# Edits along an acylphosphatase strand

A tryptophan marks one end of the strand on *Mycolicibacterium sphagni* acylphosphatase with which this minibinder pairs. Every structure and effect on binding described here comes from computation, not experiment.

Target: MAGPDVRLTAWVHGHVQGVGFRWWMRSRALELGLTGYASNQADGRVLVVAQGSRPDCERLLALLEGGAAPGHVVTVVADWSAAGEPLRGFVEK

Starting binder: SESSFKIVNVKFDPKKKILYIRDPKTEDGKGPYDFIAKVETAEDFFKFMVSYFLKKGISKSKSIFYASLLLDPYKRGSTDFSLRLIL

Structure prediction before any mutation:
Amino acid sequence: MAGPDVRLTAWVHGHVQGVGFRWWMRSRALELGLTGYASNQADGRVLVVAQGSRPDCERLLALLEGGAAPGHVVTVVADWSAAGEPLRGFVEK
Amino acid sequence: SESSFKIVNVKFDPKKKILYIRDPKTEDGKGPYDFIAKVETAEDFFKFMVSYFLKKGISKSKSIFYASLLLDPYKRGSTDFSLRLIL
Repeated sequence: MAGPDVRLTAWVHGHVQGVGFRWWMRSRALELGLTGYASNQADGRVLVVAQGSRPDCERLLALLEGGAAPGHVVTVVADWSAAGEPLRGFVEK
Repeated sequence: SESSFKIVNVKFDPKKKILYIRDPKTEDGKGPYDFIAKVETAEDFFKFMVSYFLKKGISKSKSIFYASLLLDPYKRGSTDFSLRLIL
């Protein structure tokens, strides 16, 4: 049994809108059993909210480092908090 | 190279107002903190982060930029946050 669920909130900067990034993020999150969403922001960032085990959320973040993400990720600012209300599935917003 | 870091991890104790920064270069993550400081204000936080990046060999303009990105979670009251460079 993994440790208690956490919430990852990640602000993704770069060329990440209109390039399939949210679809890719959703696909990777579902493979890891994470719930949450990836949402385009008015300022060009993508907000990623994921809930699940700390190690699985860390794996999701690490995938952004590998260069496999569509577009071009430049920086990620992430914070960690206790899991909020349960989320269903992982969706693009 | 200009950047000697890929990830910087920040922990902040809002009651003691102590900022802890750890570079995750150590494989087990149990090494000492790179930087510990008393932070009273957002201005203090910003200045400490700029100074931290400068000591890592980051250019002034990039140091200011990275510190400004970290202001967002700090001002929102986050106590466990990070900056990751993907370039």

The binder's fourth strand forms backbone hydrogen bonds from D80, S82, R84 and I86 to target W80, A78, V76 and V74, respectively. Its second helix lies alongside, with L69 against target H13 and V77. Each step edits the incumbent, the best binder so far.

## 1. P73->N + S78->N + D80->Y

The predicted effect of P73->N + S78->N + D80->Y on binding is a large reduction. Originally, helical P73 rests on target V77, loop residue S78 meets target D79, and D80 forms a salt bridge with target R54. The variant has no reliable pose, and no single edit can be blamed.

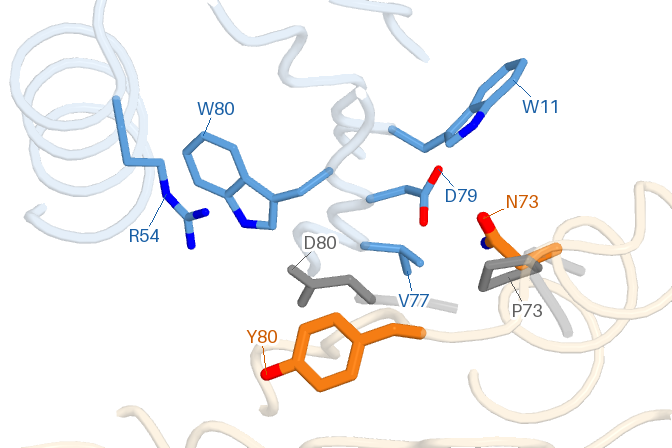
D80->Y and P73->N near target R54, V77 and W80, with old side chains gray, new ones orange and target residues blue. Throughout, dashed lines are the polar contacts of just the one model drawn; a bond that most other predictions lack is treated as absent in the text.

## 2. R76->Y

Predicted binding verdict for R76->Y: much worsened. This second-helix arginine only grazes target W11 and D79, and tyrosine finds no lasting contact. Losing a positive charge near D79 may matter, but such faint contacts do not explain the size of the drop.

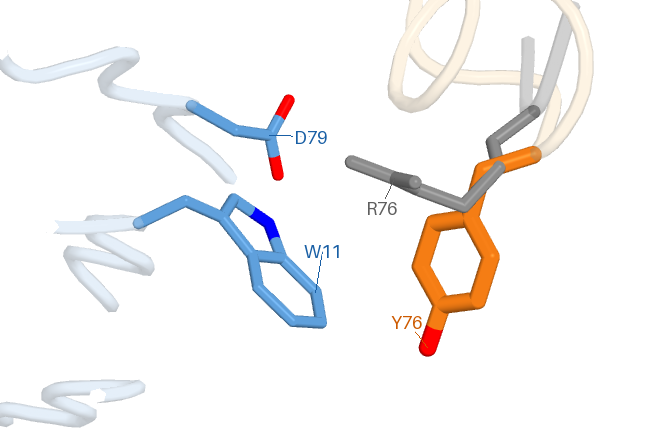
R76->Y beside target W11 and D79.

## 3. D72->E

With D72->E, binding rises in the model. Both acids form a salt bridge from the second helix to target R45, and glutamate's extra methylene may let it reach more comfortably. The edit carries forward.

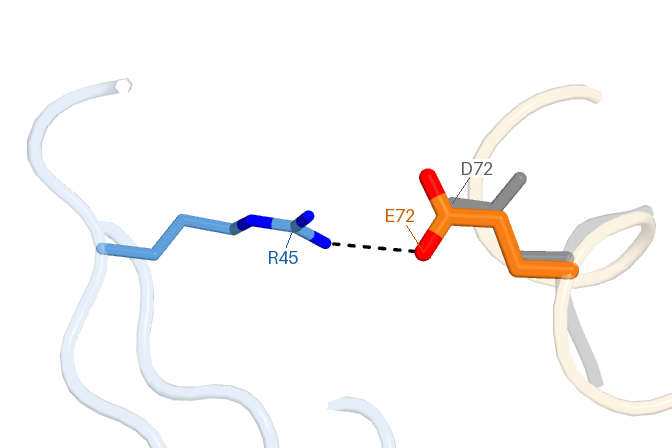
D72->E beside target R45.

## 4. S82->M

For S82->M, the computed verdict is unfavorable. Methionine keeps the strand's backbone hydrogen bond to target A78 and adds side-chain packing there. The contacts do not explain the loss, though the position may suit a small residue. Serine stays.

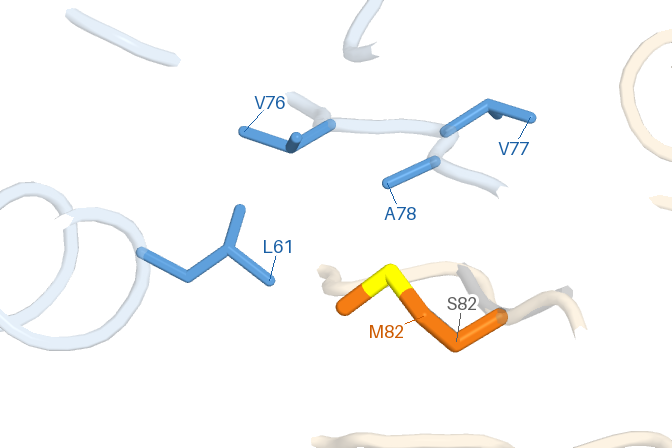
S82->M near target L61 and A78.

## 5. D80->N

D80->N gives a far looser predicted binder than the incumbent. Asparagine preserves the backbone bond and packing with target W80 but loses the salt bridge to target R54, while a few packing contacts shift elsewhere. Since the side chains are similar in size, the negative charge probably matters.

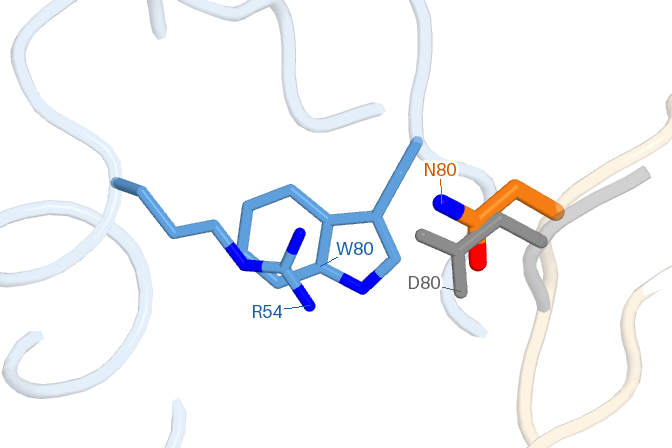
D80->N beside target R54 and W80.

## 6. Y66->N + L83->E + L85->P

The modelled effect of Y66->N + L83->E + L85->P is a large reduction in binding. In the incumbent, helical Y66 has no persistent target contact, L83 leans on target T75, and L85 brushes target V74 and T75. The variant's placement is uncertain. Proline lacks a backbone NH and could disrupt the strand, while glutamate puts charge into a packing position, but neither is tested alone.

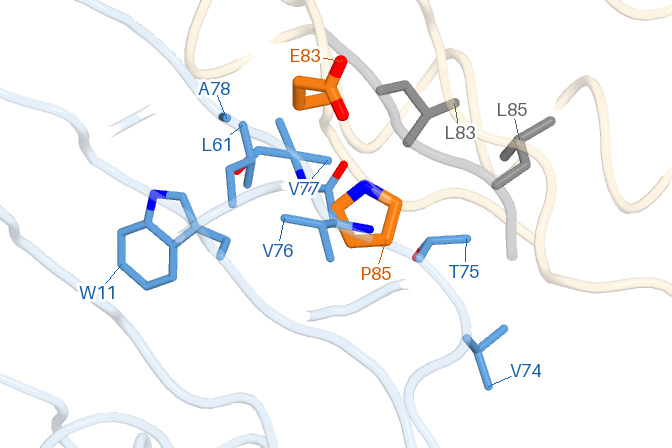
L83->E and L85->P near target V74 and T75, with the variant laid onto the earlier pose.

## 7. S82->Y

Predicted binding verdict for S82->Y: much worsened. Tyrosine retains the backbone bond to target A78, packs against it and reaches target L61. The binder's helix also gains contacts with target T9, W11 and T75, but D80 loses its salt bridge to target R54. As with methionine, extra packing brings no benefit, suggesting that bulk here disturbs the fit.

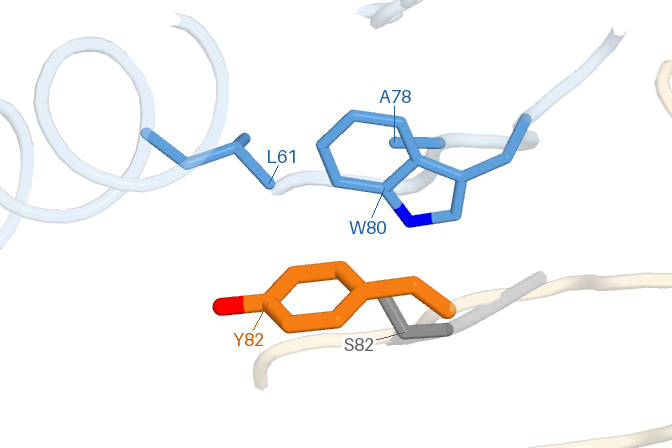
S82->Y among target L61, A78 and W80.

## 8. K30->Y + Y66->F + L69->M

With K30->Y + Y66->F + L69->M, binding holds about steady in the model. Loop position 30 still has no regular target contact, F66 just grazes target T75, and M69 covers target H13 and V77 as leucine does. This looks like an exchange of comparable hydrophobic side chains, and the incumbent stays.

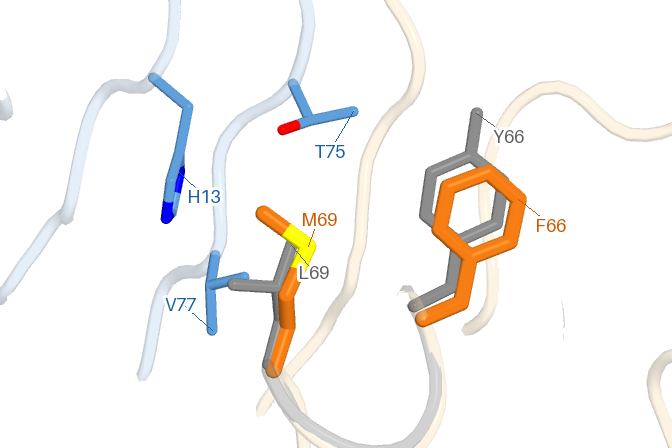
L69->M and Y66->F near target H13, T75 and V77.

## 9. F5->W + L85->H + I86->K

For F5->W + L85->H + I86->K, the computed verdict is favorable. F5, in the first strand, lies against target E65. Tryptophan extends that packing to target V73 and V74 and hydrogen-bonds to the E65 backbone, which phenylalanine's ring cannot do.

H85, like leucine, only skims target V74 and T75. K86 gives up isoleucine's packing on target V73 and backbone bond to V74, keeping faint contact with both and with target H72. Tryptophan is the plausible source of the gain, but it is not isolated. All three edits carry forward.

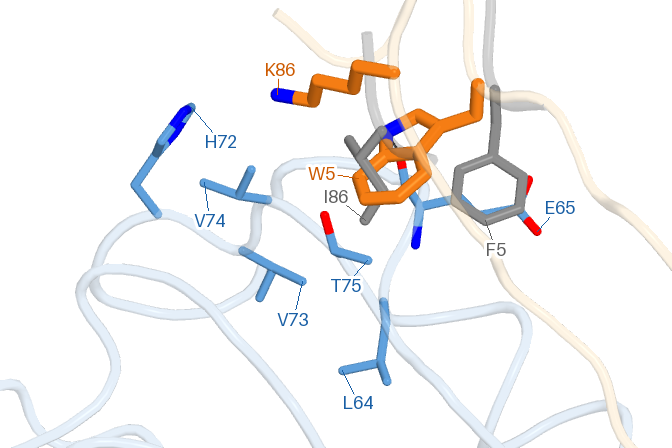
F5->W and I86->K near target E65, V73 and V74.

## 10. S1->N + Y66->R + R84->L

S1->N + Y66->R + R84->L gives a looser predicted binder than the incumbent. Position 1 makes no sustained contact either way, and position 66 loses its light touch on target T75. L84 keeps arginine's backbone bond to target V76 and packing on target L61 and E65, but cannot form its salt bridge to E65. That may contribute, as may binder L69 losing contact with target H13.

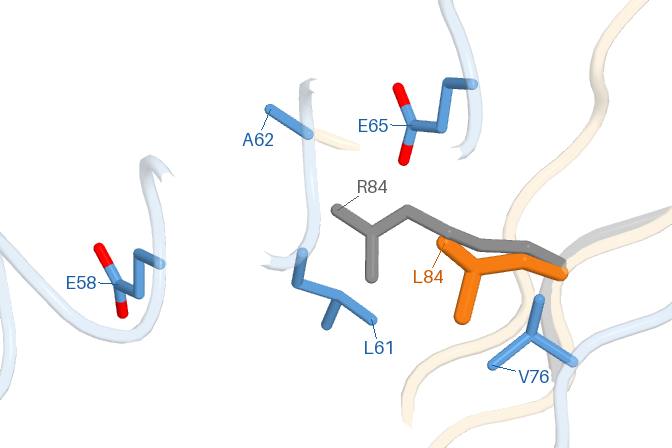
R84->L near target L61, E65 and V76.

## 11. S78->N

The predicted effect of S78->N is a reduction in binding. Asparagine adds a hydrogen bond to serine's existing contact with target D79, while binder R84 trades packing on target E65 for V76. The cause is unclear, though an exposed hydrogen bond often gains little because it replaces bonds to water.

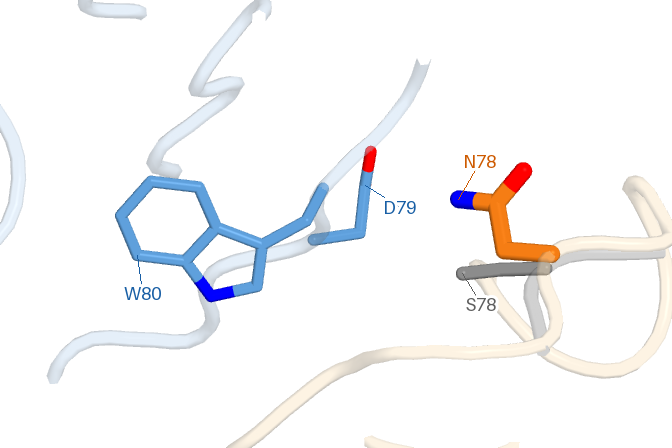
S78->N beside target D79 and W80.

## 12. E72->D + R76->Q + F81->Y

Modelled binding verdict for E72->D + R76->Q + F81->Y: worsened. In this incumbent, E72 and R76 form salt bridges to target R45 and D79, and both fade to marginal contacts in the variant. On the strand, Y81 packs against target D79 as phenylalanine does. The lost bridges are a likely cause, consistent with steps 2 and 3, although the edits are not separated here.

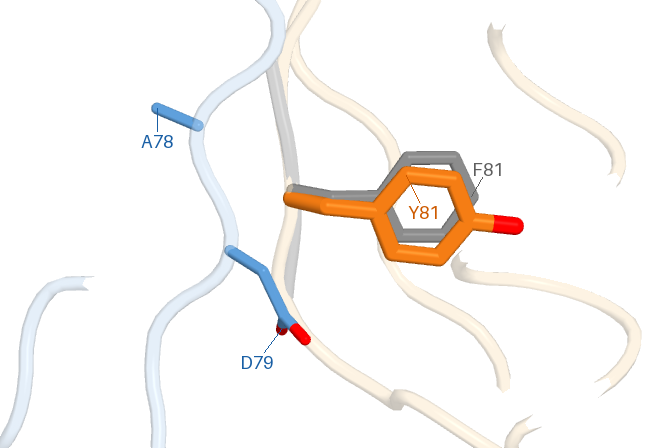
F81->Y beside target A78 and D79.

## 13. E2->N

With E2->N, binding holds about steady in the model. Glutamate in this terminal loop has no stable target contact, and asparagine only brushes target E65 and G66, apparently too lightly to matter. The incumbent stays.

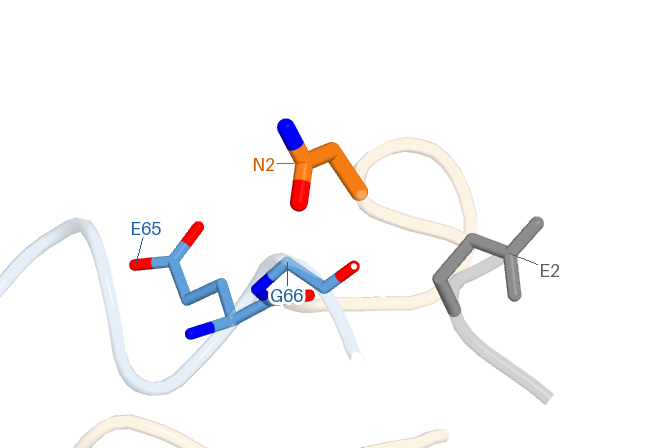
E2->N near target E65 and G66, with the old binder laid onto the new pose.

## 14. D80->K

For D80->K, the computed verdict is unfavorable. The backbone bond to target W80 survives, but packing on it is lost, and the salt bridge gives way to a positive charge near target R54. This again suggests that an acid belongs here. The contacts do not explain why the drop is smaller than with asparagine, which faces a different incumbent.

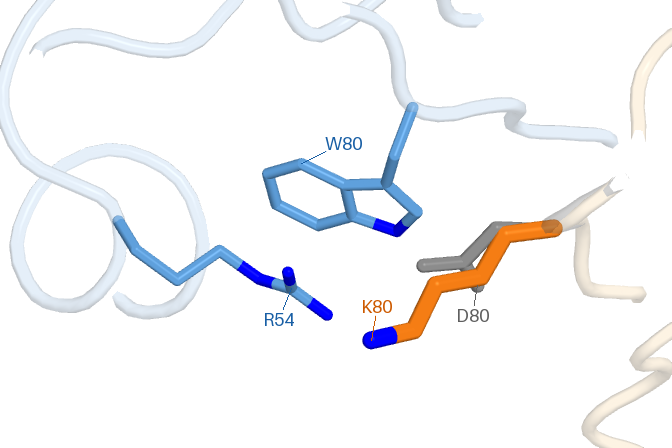
D80->K beside target R54 and W80.

## 15. W5->F + L69->F + R84->K

W5->F + L69->F + R84->K gives a far looser predicted binder than the incumbent. F5 loses tryptophan's hydrogen bond and packing, merely grazing target V74. F69 adds target T75 to its contacts with H13 and V77. K84 keeps the salt bridge to target E65 and backbone bond to V76 but no longer packs on target L61. The result fits a role for W5 without establishing it.

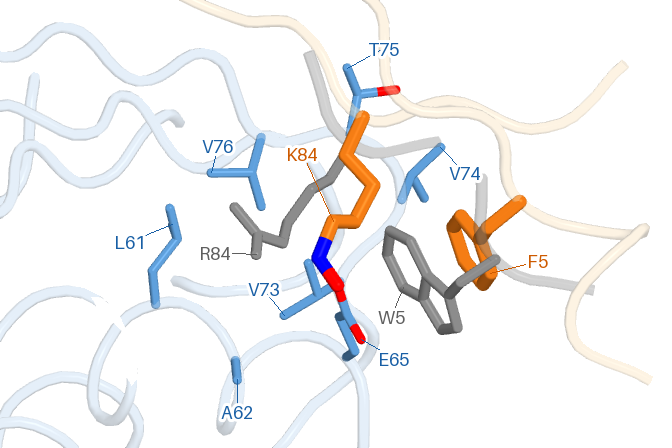
R84->K and W5->F near target L61, E65 and V74.

## 16. A42->D

The predicted effect of A42->D on binding is essentially neutral. Neither residue at this first-helix position keeps contact with the target, so the added charge presumably has little to act on. Alanine stays.

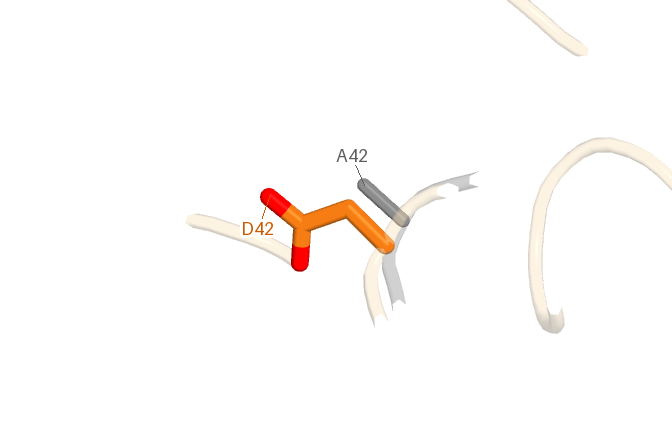
A42->D, with no target residue close enough to draw.

## 17. E40->D

Computed binding verdict for E40->D: steady. This loop position has no lasting target contact with either acid, so shortening it probably leaves the interface alone. Glutamate stays.

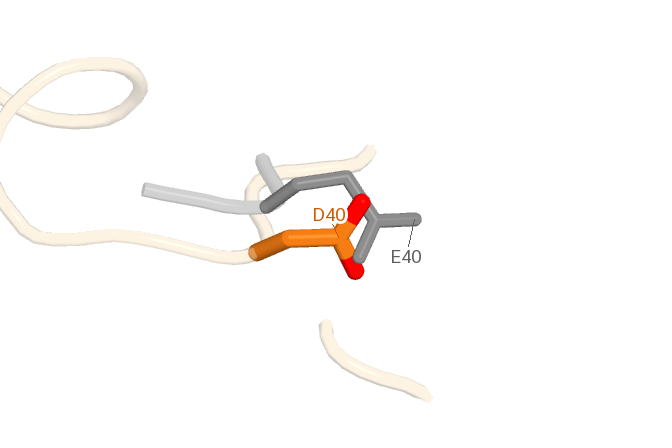
E40->D, with no target residue near enough to show.

## The resulting binder

The best design is the one from step 9, carrying F5->W + D72->E + L85->H + I86->K. It is predicted to bind far better than the start, with a confidently modelled interface.

Final binder: SESSWKIVNVKFDPKKKILYIRDPKTEDGKGPYDFIAKVETAEDFFKFMVSYFLKKGISKSKSIFYASLLLEPYKRGSTDFSLRHKL

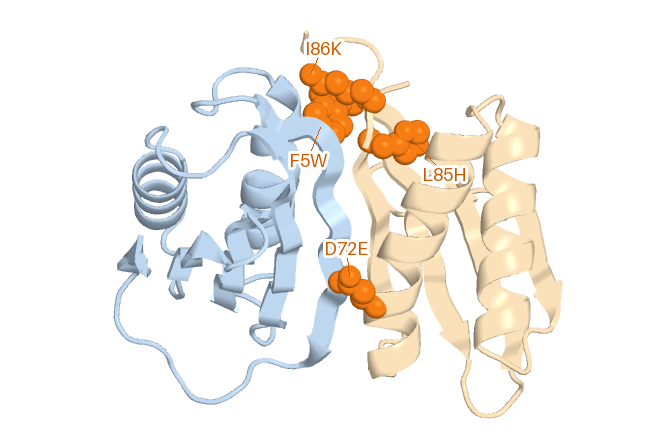
The final complex, with the target pale blue, the binder pale orange and side chains changed from the start as orange spheres.

## What this target wants

The predictions favor strand pairing from binder positions 80, 82 and 84 to target W80, A78 and V76, flanked by complementary charges. Single edits support aspartate at binder 80 opposite target R54, glutamate at 72 opposite target R45, arginine at 76 near target D79, and serine at 78 and 82.

Combined edits suggest, less firmly, tryptophan at binder 5 against target E65, V73 and V74, and arginine at 84 to both pack on target L61 and pair with E65. Leucine, or apparently methionine, suits binder 69 over target H13 and V77, while binder P73, F81 and L83 supply further packing.

The predictions disfavor removing the salt bridges, enlarging binder position 82 or placing a positive charge near target R54. Proline in the pairing strand remains suspect. Added contacts alone do not ensure better predicted binding, and the single edits outside the interface change little.